Student: The site on this bacterial tRNA-specific adenosine deaminase features a phenylalanine on a helix, with an arginine about a turn away on either side. How does a 63-residue minibinder sit against it?

The target sequence is MSQFEKDQYFMELAISEAEKAVLIDEVPVGAVLLLGDKVLSTAHNARISTFDPTGHAEILAIRKAAQTIKNYRLTGASLYVTVEPCPMCFGAIMEARVTEVVFSVREPRSGVMGSLYDLQNDPRWSHKIIVREGILDGPVQELLRNFFLKKRLGPQDHL

The starting binder is MEEELLRMYDEVADLNGGAALALYVREFIASKGSSPETRERILRIIAWYYEMLIERDDYGDAF

This is the structural model for those sequences.
């Protein structure tokens, strides 16, 4: 499989995780973390439901993967996430030595891998991250669009 | 096109996250001479930023 075909496949898995977040009224952000050809973890946003301000999909995926391999270093891992990482998640990615990050849509308020900053491109970091973006961004945009439209209108409203 | 982008820039200048849109409006103007593919990608990013900043104002609480 080409890199493009792999990226689409794993971003589809991340989107599937994001859809689970909708069911519990969480913002639909999903993440998949793999090492080699193995999926080590999947996760979705879980801040509101768990009272955890750090409960981003990326953080939860990294924690699960680290527990699975019994190592806080995930060197060689690829992280697929539906939305551009924030500063907190970028820090976790760096601490875990994640090698690749692939994201779908940008986030202008807190995204640090192209929006507010390009932190991955700062040469002062000793750890380097390969970044790809825009994978399946249409479907992810639609998922977010529908989620926020539904929240604004509420269950009784349908305009 | 550039007039519309400058209007979008003015509209978001004081919003949280508006700096990212403003940066990409400037980047589009500076991308004169780049491939059509590159320029189209920048425009899609600008359009998405504008949607998140103006039409989906509650996104800020989500991330």
């Amino acid at each position: 499989m080409s890199q493009f075909e792999k990226d689409q496949y794993f971003m589809e898995l991340a989107i599937s995780e994001a859809e689970k977040a909708v069911l519990i009224d969480e913002v639909p952000v999903g993440a998949v973390l793999l090492l080699g050809d193995k999926v080590l973890s999947t996760a979705h946003n879980a801040r509101i439901s768990t009272f955890d301000p750090t409960g981003h999909a990326e953080i939860l995926a990294i924690r699960k993967a680290a527990q699975t391999i019994k190592n806080y270093r995930l060197t060689g891992a690829s992280l697929y996430v539906t939305v551009e990482p924030c500063p907190m998640c970028f820090g976790a990615i760096m601490e875990a030595r994640v090698t690749e990050v692939v994201f779908s849509v940008r986030e202008p308020r807190s995204g640090v891998m192209g929006s507010l900053y390009d932190l991955q491109n700062d040469p002062r970091w000793s750890h380097k991250i390969i970044v790809r973006e825009g994978i399946l961004d249409g479907p992810v945009q639609e998922l977010l669009r529908n989620f926020f439209l539904k929240k604004r209108l509420g269950p009784q409203d349908h305009l | 096109m550039e007039e519309e982008l400058l209007r979008m820039y003015d509209e978001v200048a004081d919003l949280n996250g508006g700096a990212a849109l403003a940066l990409y409006v400037r980047e589009f103007i500076a991308s004169k001479g780049s491939s059509p593919e590159t320029r189209e990608r920048i425009l899609r990013i600008i359009a998405w930023y504008y949607e998140m900043l103006i039409e989906r104002d509650d996104y800020g609480d989500a991330f």

Tutor: The binder's third helix lies across target Arg106 to Arg109 and reaches the helix carrying that phenylalanine, Phe148. Its second helix meets the target loop around Ser115, and its tail touches target Phe148, Val27 and Val29. All structures and binding effects here are computed predictions, not experimental measurements.

Student: What do R41K and Y59H do together?

Tutor: Predicted affinity is lower, so the starting design stays. Binder Arg41, in the third helix, forms a salt bridge with target Glu133, while Tyr59 in the tail rests against target Phe148. The mutant cannot be placed reliably, so its contacts are unknown, and neither substitution can be singled out.

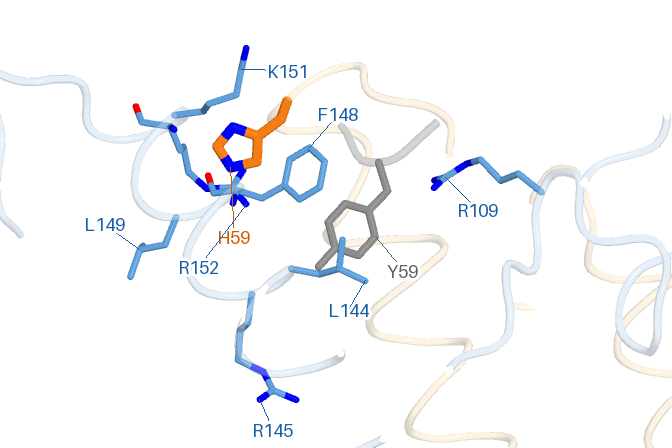
Y59H is overlaid on the earlier pose near target Phe148, Lys151 and Arg152, with the old side chain gray, the new one orange and target residues blue. These views use one predicted model apiece and draw its polar contacts as dashes; a bond that most other predictions lack is treated as absent in the text.

Student: What about R56F, in the third helix?

Tutor: It gives higher predicted affinity and becomes the best design so far. Binder Arg56 lies against target Arg145, putting positive charges together. Phenylalanine keeps that contact and adds target Leu144 and Phe148, so it probably both relieves repulsion and covers nonpolar surface.

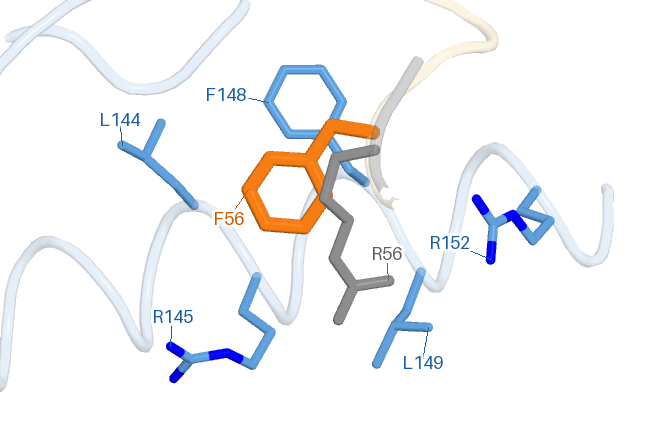
R56F is shown with target Leu144, Arg145 and Phe148.

Student: And L23K, in the second helix?

Tutor: Predicted affinity is about the same, and Leu23 stays. The leucine only grazes target Ser115, whereas lysine hydrogen bonds to the backbone of target Gly114 and Ser115. Those bonds may just repay the cost of drawing a charged group away from water.

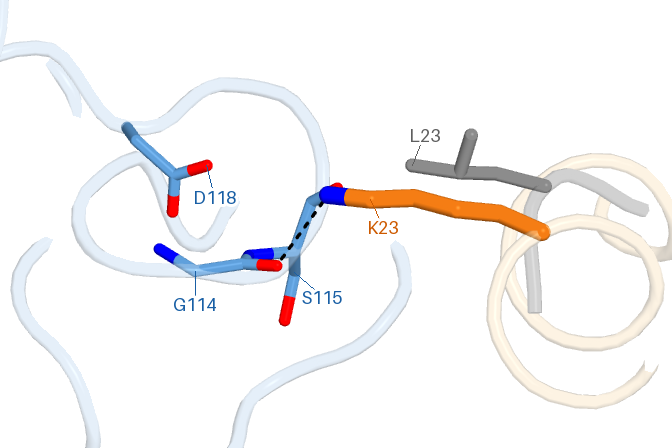
L23K appears beside target Gly114, Ser115 and Asp118.

Student: How does its neighbor Y24S fare?

Tutor: This mutant has higher predicted affinity, and Ser24 is carried forward. Binder Tyr24 hydrogen bonds to target Arg106 and the backbone of Gly114, while serine makes no lasting contact. Binder Arg41 also loses its salt bridge, though Phe63 gains a backbone hydrogen bond to target Arg47. The contacts don't readily explain the gain; perhaps the large ring is awkward to accommodate.

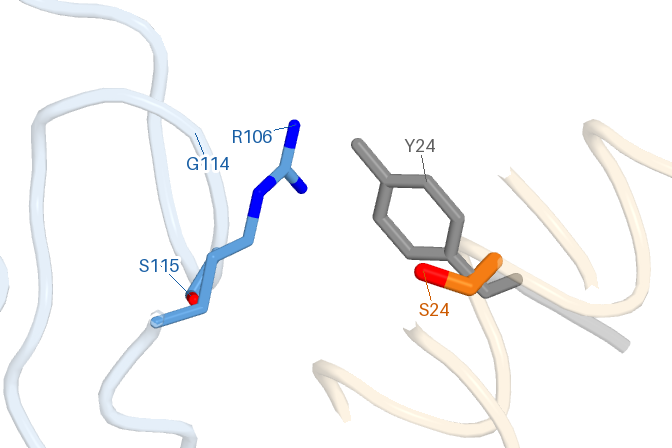
Y24S is drawn with target Arg106, Gly114 and Ser115.

Student: What happens with D57P, just past the third helix?

Tutor: There is little change in predicted affinity, so Asp57 remains. Its salt bridge with target Arg109 gives way to a backbone hydrogen bond with that residue and a contact with target Phe148. The exchange seems roughly even.

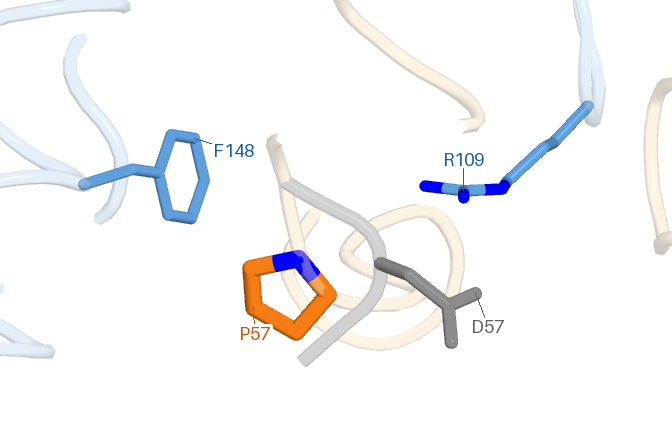
D57P is shown with target Arg109 and Phe148.

Student: Suppose M52Q and F56Y come together?

Tutor: Predicted affinity is much lower, and neither is kept. In the best design so far, binder Met52 lies against target Pro108, and Phe56 against target Arg145 and Phe148. No dependable pose emerges for the mutant. Both substitutions add polar groups to largely nonpolar contacts, a plausible cost, but their effects can't be separated.

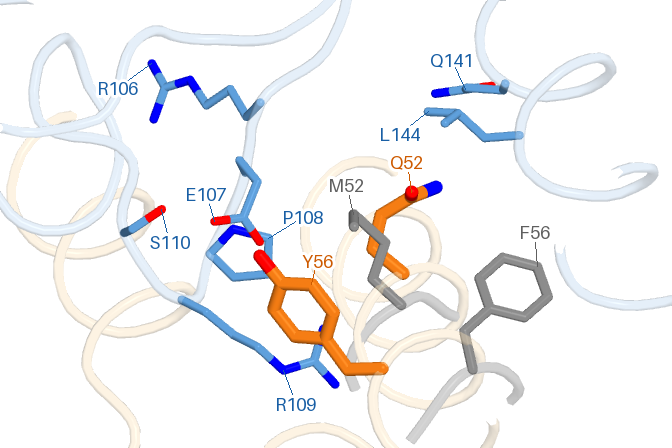
F56Y and M52Q are overlaid on the earlier pose near target Pro108, Arg109 and Leu144.

Student: What of L23Q with E51D?

Tutor: The pair lowers predicted affinity and is dropped. Binder Gln23 loses leucine's faint contact with target Ser115 and Leu116. In the third helix, Asp51 retains glutamate's salt bridge to target Arg145. Its shorter reach might strain that pairing, but the contacts offer no clear cause.

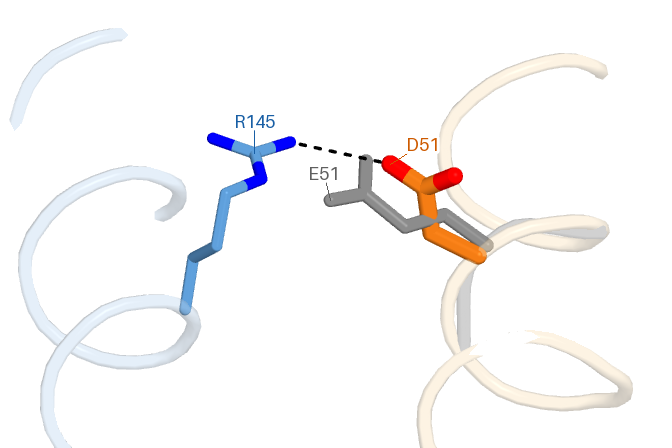
E51D appears beside target Arg145.

Student: And N16P, in the loop before the second helix?

Tutor: Predicted affinity is essentially unchanged, so Asn16 stays. Either side chain sits against target Arg109. Elsewhere, binder Tyr59 gains a hydrogen bond to target Glu107, while binder Met52 reaches target Phe148 but loses its backbone bond to Arg109, with no evident net benefit.

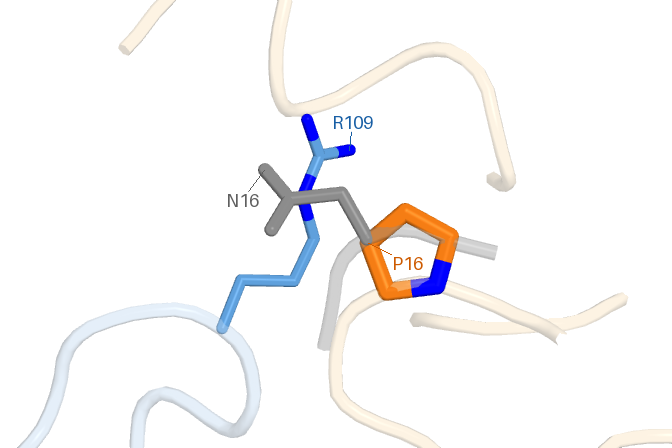
N16P is drawn with target Arg109.

Student: What if N16P and L23K are combined?

Tutor: Together they give higher predicted affinity, making this the best design so far. Binder Pro16 only brushes target Arg109. Lys23 replaces leucine's faint contacts with a hydrogen bond to the target's Gly114 backbone and a salt bridge to Asp118, despite lying near target Arg106. Since N16P alone changes little, lysine appears to help in this setting. The earlier L23K mutant lacks that salt bridge and has both Asn16 and Tyr24, so either position could influence what lysine contributes.

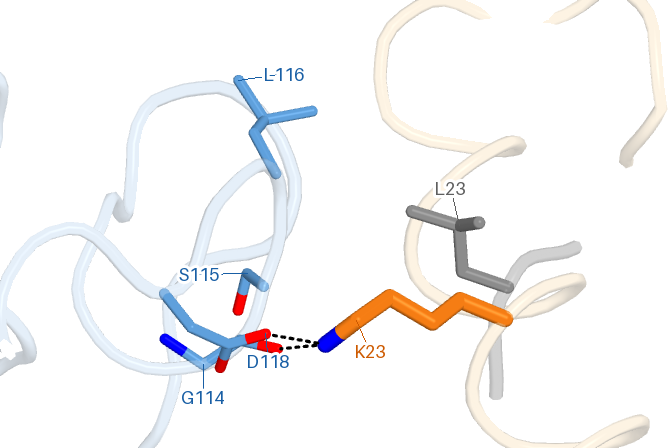
L23K is shown among target Gly114, Ser115, Leu116 and Asp118.

Student: How does D57P do on this background?

Tutor: Now predicted affinity is much lower, and Asp57 is retained. The aspartate has only marginal contact with target Arg109, and proline has no stable contact, but the whole binder shifts. Binder Ala20 leaves target Pro108 and Ser115 as other contacts form. Proline restricts the backbone, and that restriction may be tolerable in one design yet disruptive in a close relative.

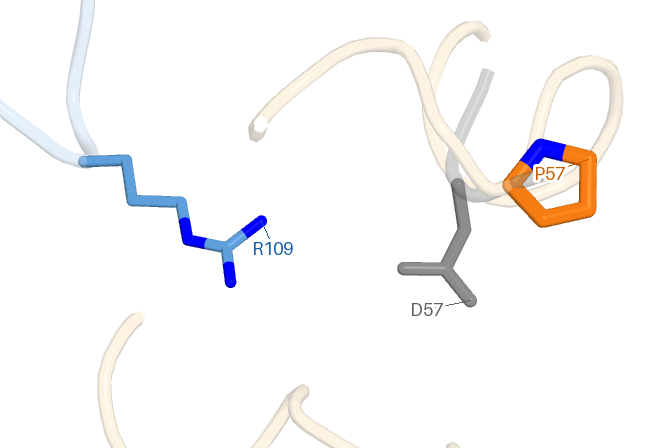
D57P appears with target Arg109.

Student: What do R41L and Y59L give?

Tutor: A large drop in predicted affinity, so both are set aside. Beforehand, binder Arg41 sits near the similarly charged target Arg106. Binder Tyr59 lies against target Phe148, Lys151 and Arg152, hydrogen bonding to the backbone of the latter two. The mutant's placement is too uncertain to say which contacts survive or which substitution is responsible.

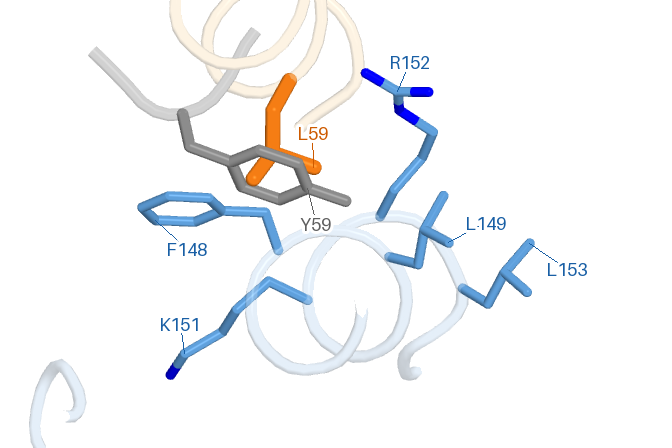
Y59L is overlaid on the earlier pose near target Phe148, Lys151 and Arg152.

Student: How about Y9R, in the first helix, with F56W?

Tutor: Predicted affinity is higher, and both join the best design so far. Binder position 9 has no persistent target contact with either side chain. Trp56 keeps phenylalanine's contacts with target Arg145, Phe148 and Leu149 and extends to Arg152, which also gains a salt bridge from binder Glu55. The broader ring is a plausible explanation, although a contribution from Arg9 can't be excluded.

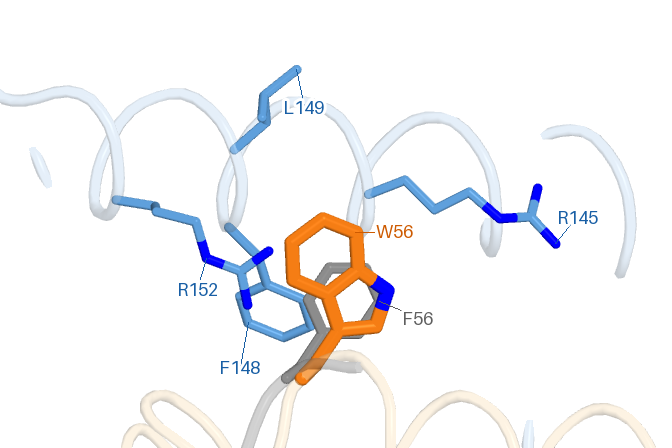
F56W is drawn with target Arg145, Phe148, Leu149 and Arg152.

Student: And S24Y with F63H, at the binder's very end?

Tutor: That mutant's predicted affinity is far lower, and it is not kept. Binder Tyr24 regains its hydrogen bonds to target Arg106 and Gly114. Binder Phe63 occupies a mostly nonpolar pocket of target Val27, Val29, Val83, Glu107, Leu144 and Phe148. Histidine keeps Val29 and Val83 but sits toward target His56 and Cys86, hydrogen bonding to Glu58. Lost nonpolar contact may hurt, but so may the return of tyrosine, given the Y24S result.

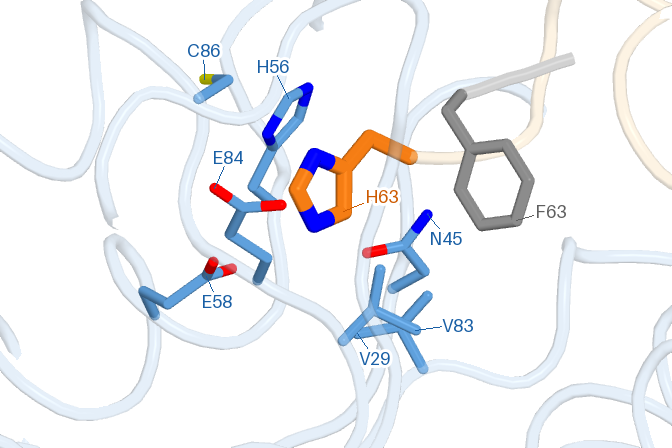
F63H is shown among target Val29, Asn45, His56, Glu58, Val83 and Cys86.

Student: What does W56G do?

Tutor: It lowers predicted affinity, so Trp56 stays. Glycine has no side chain to cover the target helix from Arg145 to Arg152, and merely skims target Arg109. Binder Glu55 also loses its salt bridge. This single substitution supports the idea that the ring contributes.

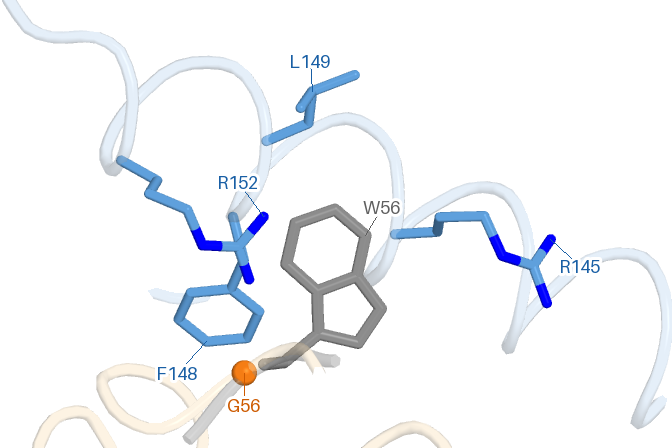
W56G appears with target Arg145, Phe148, Leu149 and Arg152.

Student: And W56E at the same position?

Tutor: Predicted affinity is again lower than with tryptophan, which remains. Glutamate might be expected to pair with target Arg145 or Arg152, but it gives up the ring's contacts and only brushes target Arg109. With arginine also trailing phenylalanine here, aromatic surface seems to suit this position better than either charge.

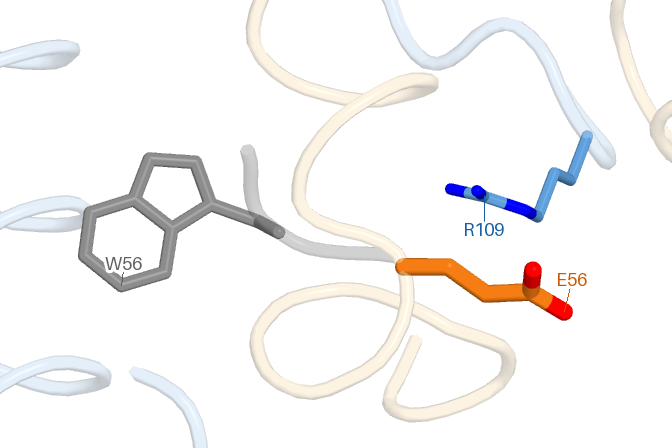
W56E is shown near target Arg109, with the old binder overlaid on the new pose.

Student: What about A62V, in the tail?

Tutor: Predicted affinity holds about level, and Ala62 stays. Both residues make a backbone hydrogen bond to target Arg47, which needs no particular side chain. Valine adds contact with target Val27, apparently to little effect.

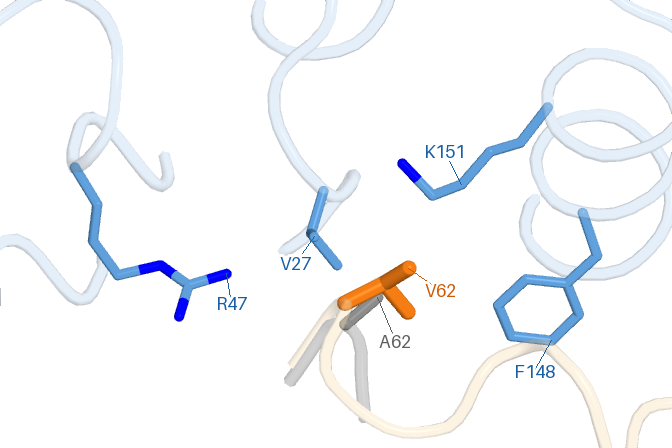
A62V is drawn with target Val27, Arg47, Phe148 and Lys151.

Student: How do E51Q and E55H fare, both in the third helix?

Tutor: They give lower predicted affinity, so the glutamates are kept. Binder Glu51 and Glu55 form salt bridges with target Arg145 and Arg152, respectively. Gln51 offers a neutral hydrogen bond instead, and His55 hardly reaches its partner. Binder Trp56 also trades target Leu149 and Arg152 for Leu144. Charge pairing probably matters here, though each substitution's share is unknown.

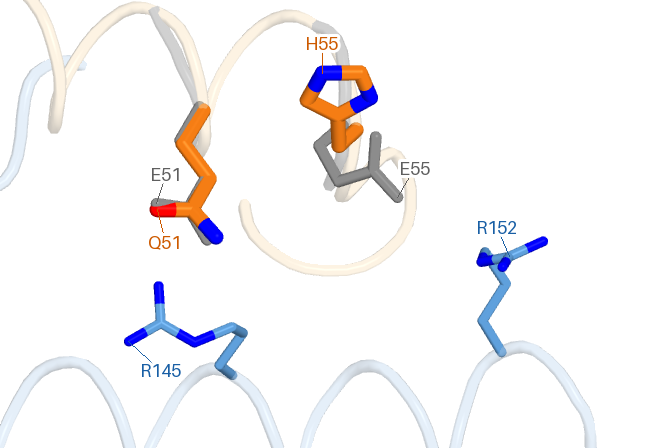
E51Q and E55H appear beside target Arg145 and Arg152.

Student: What happens with D58E and Y59L, in the tail?

Tutor: Predicted affinity scarcely moves, and neither is adopted. Binder Glu58 preserves aspartate's salt bridge with target Arg152. Leu59 still lies against target Phe148 and Lys151, without tyrosine's hydrogen bonds, so those seem dispensable here. That casts suspicion on binder position 41 in the earlier pairs with position 59, although the backgrounds differ.

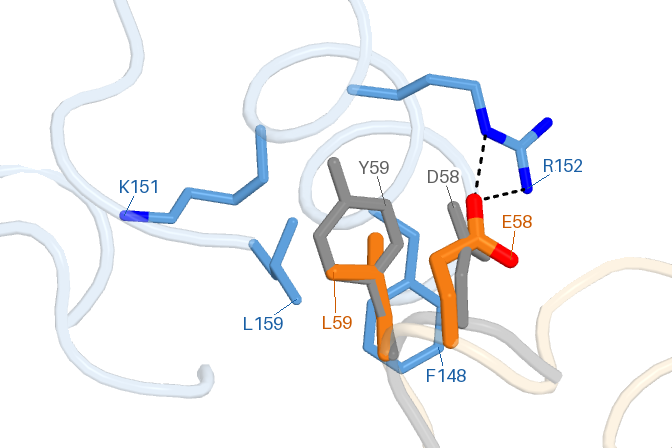
Y59L and D58E are shown with target Phe148, Lys151 and Arg152.

Student: And A20Q, in the second helix?

Tutor: Predicted affinity is much lower, so Ala20 stays. Its methyl group fits against target Pro108 and Ser115. Glutamine hydrogen bonds to the Pro108 backbone and touches target Ser115 and Leu116, but binder Lys23 loses its bond to target Gly114. The longer side chain probably crowds a place where the helix needs to come close.

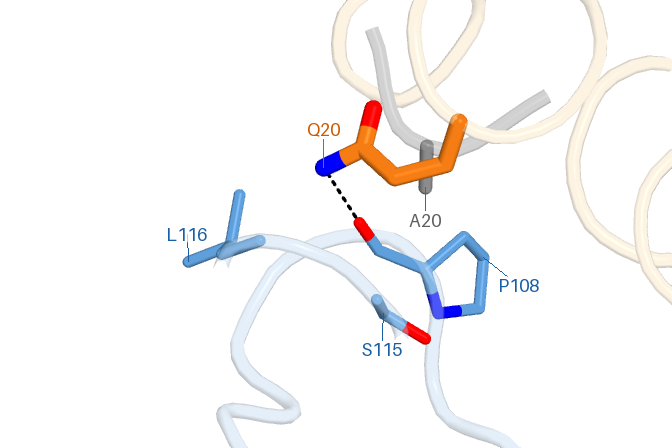
A20Q is drawn with target Pro108, Ser115 and Leu116.

Student: Which design is best overall?

Tutor: The one carrying Y9R, N16P, L23K, Y24S and R56W relative to the start. Its predicted affinity is much higher than the starting design's, and its interface is modelled with confidence.

Its sequence is MEEELLRMRDEVADLPGGAALAKSVREFIASKGSSPETRERILRIIAWYYEMLIEWDDYGDAF

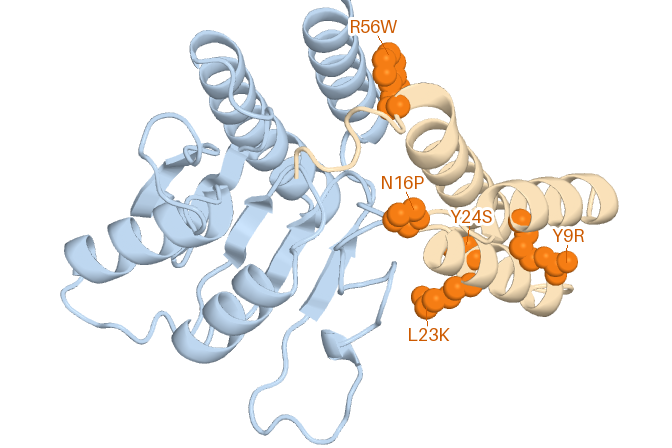
The whole final complex is shown with the target pale blue, the binder pale orange and the side chains that differ from the start as orange spheres.

Student: So what does this target want from a binder?

Tutor: The predictions favor nonpolar cover for the target helix around Phe148, with acidic partners for its arginines. That means a large aromatic ring at binder position 56, tryptophan in the best design, with Glu51 facing target Arg145, and Glu55 and an acid at 58 facing target Arg152. Binder Phe63 fills the valine-lined pocket, while position 59 can apparently be tyrosine or leucine, and 62 alanine or valine.

Along the target stretch from Val105 to Pro108, binder Ile45, Trp48, Tyr49, Met52 and Leu53 supply nonpolar contact, though only Met52 is varied, and never alone. In the second helix, the predictions favor small residues at 20 and 24 and, alongside Pro16 and Ser24, a lysine at 23 that reaches target Asp118.

They disfavor glutamine at binder position 20, glycine or a charge at 56, and proline at 57 once Pro16 and Lys23 are present. Replacing Arg41 or making 52 or 63 more polar also looks risky, on the evidence of paired substitutions only. Extra hydrogen bonds alone are a poor guide to predicted affinity here, since a side chain can gain one and still seem to fit less well.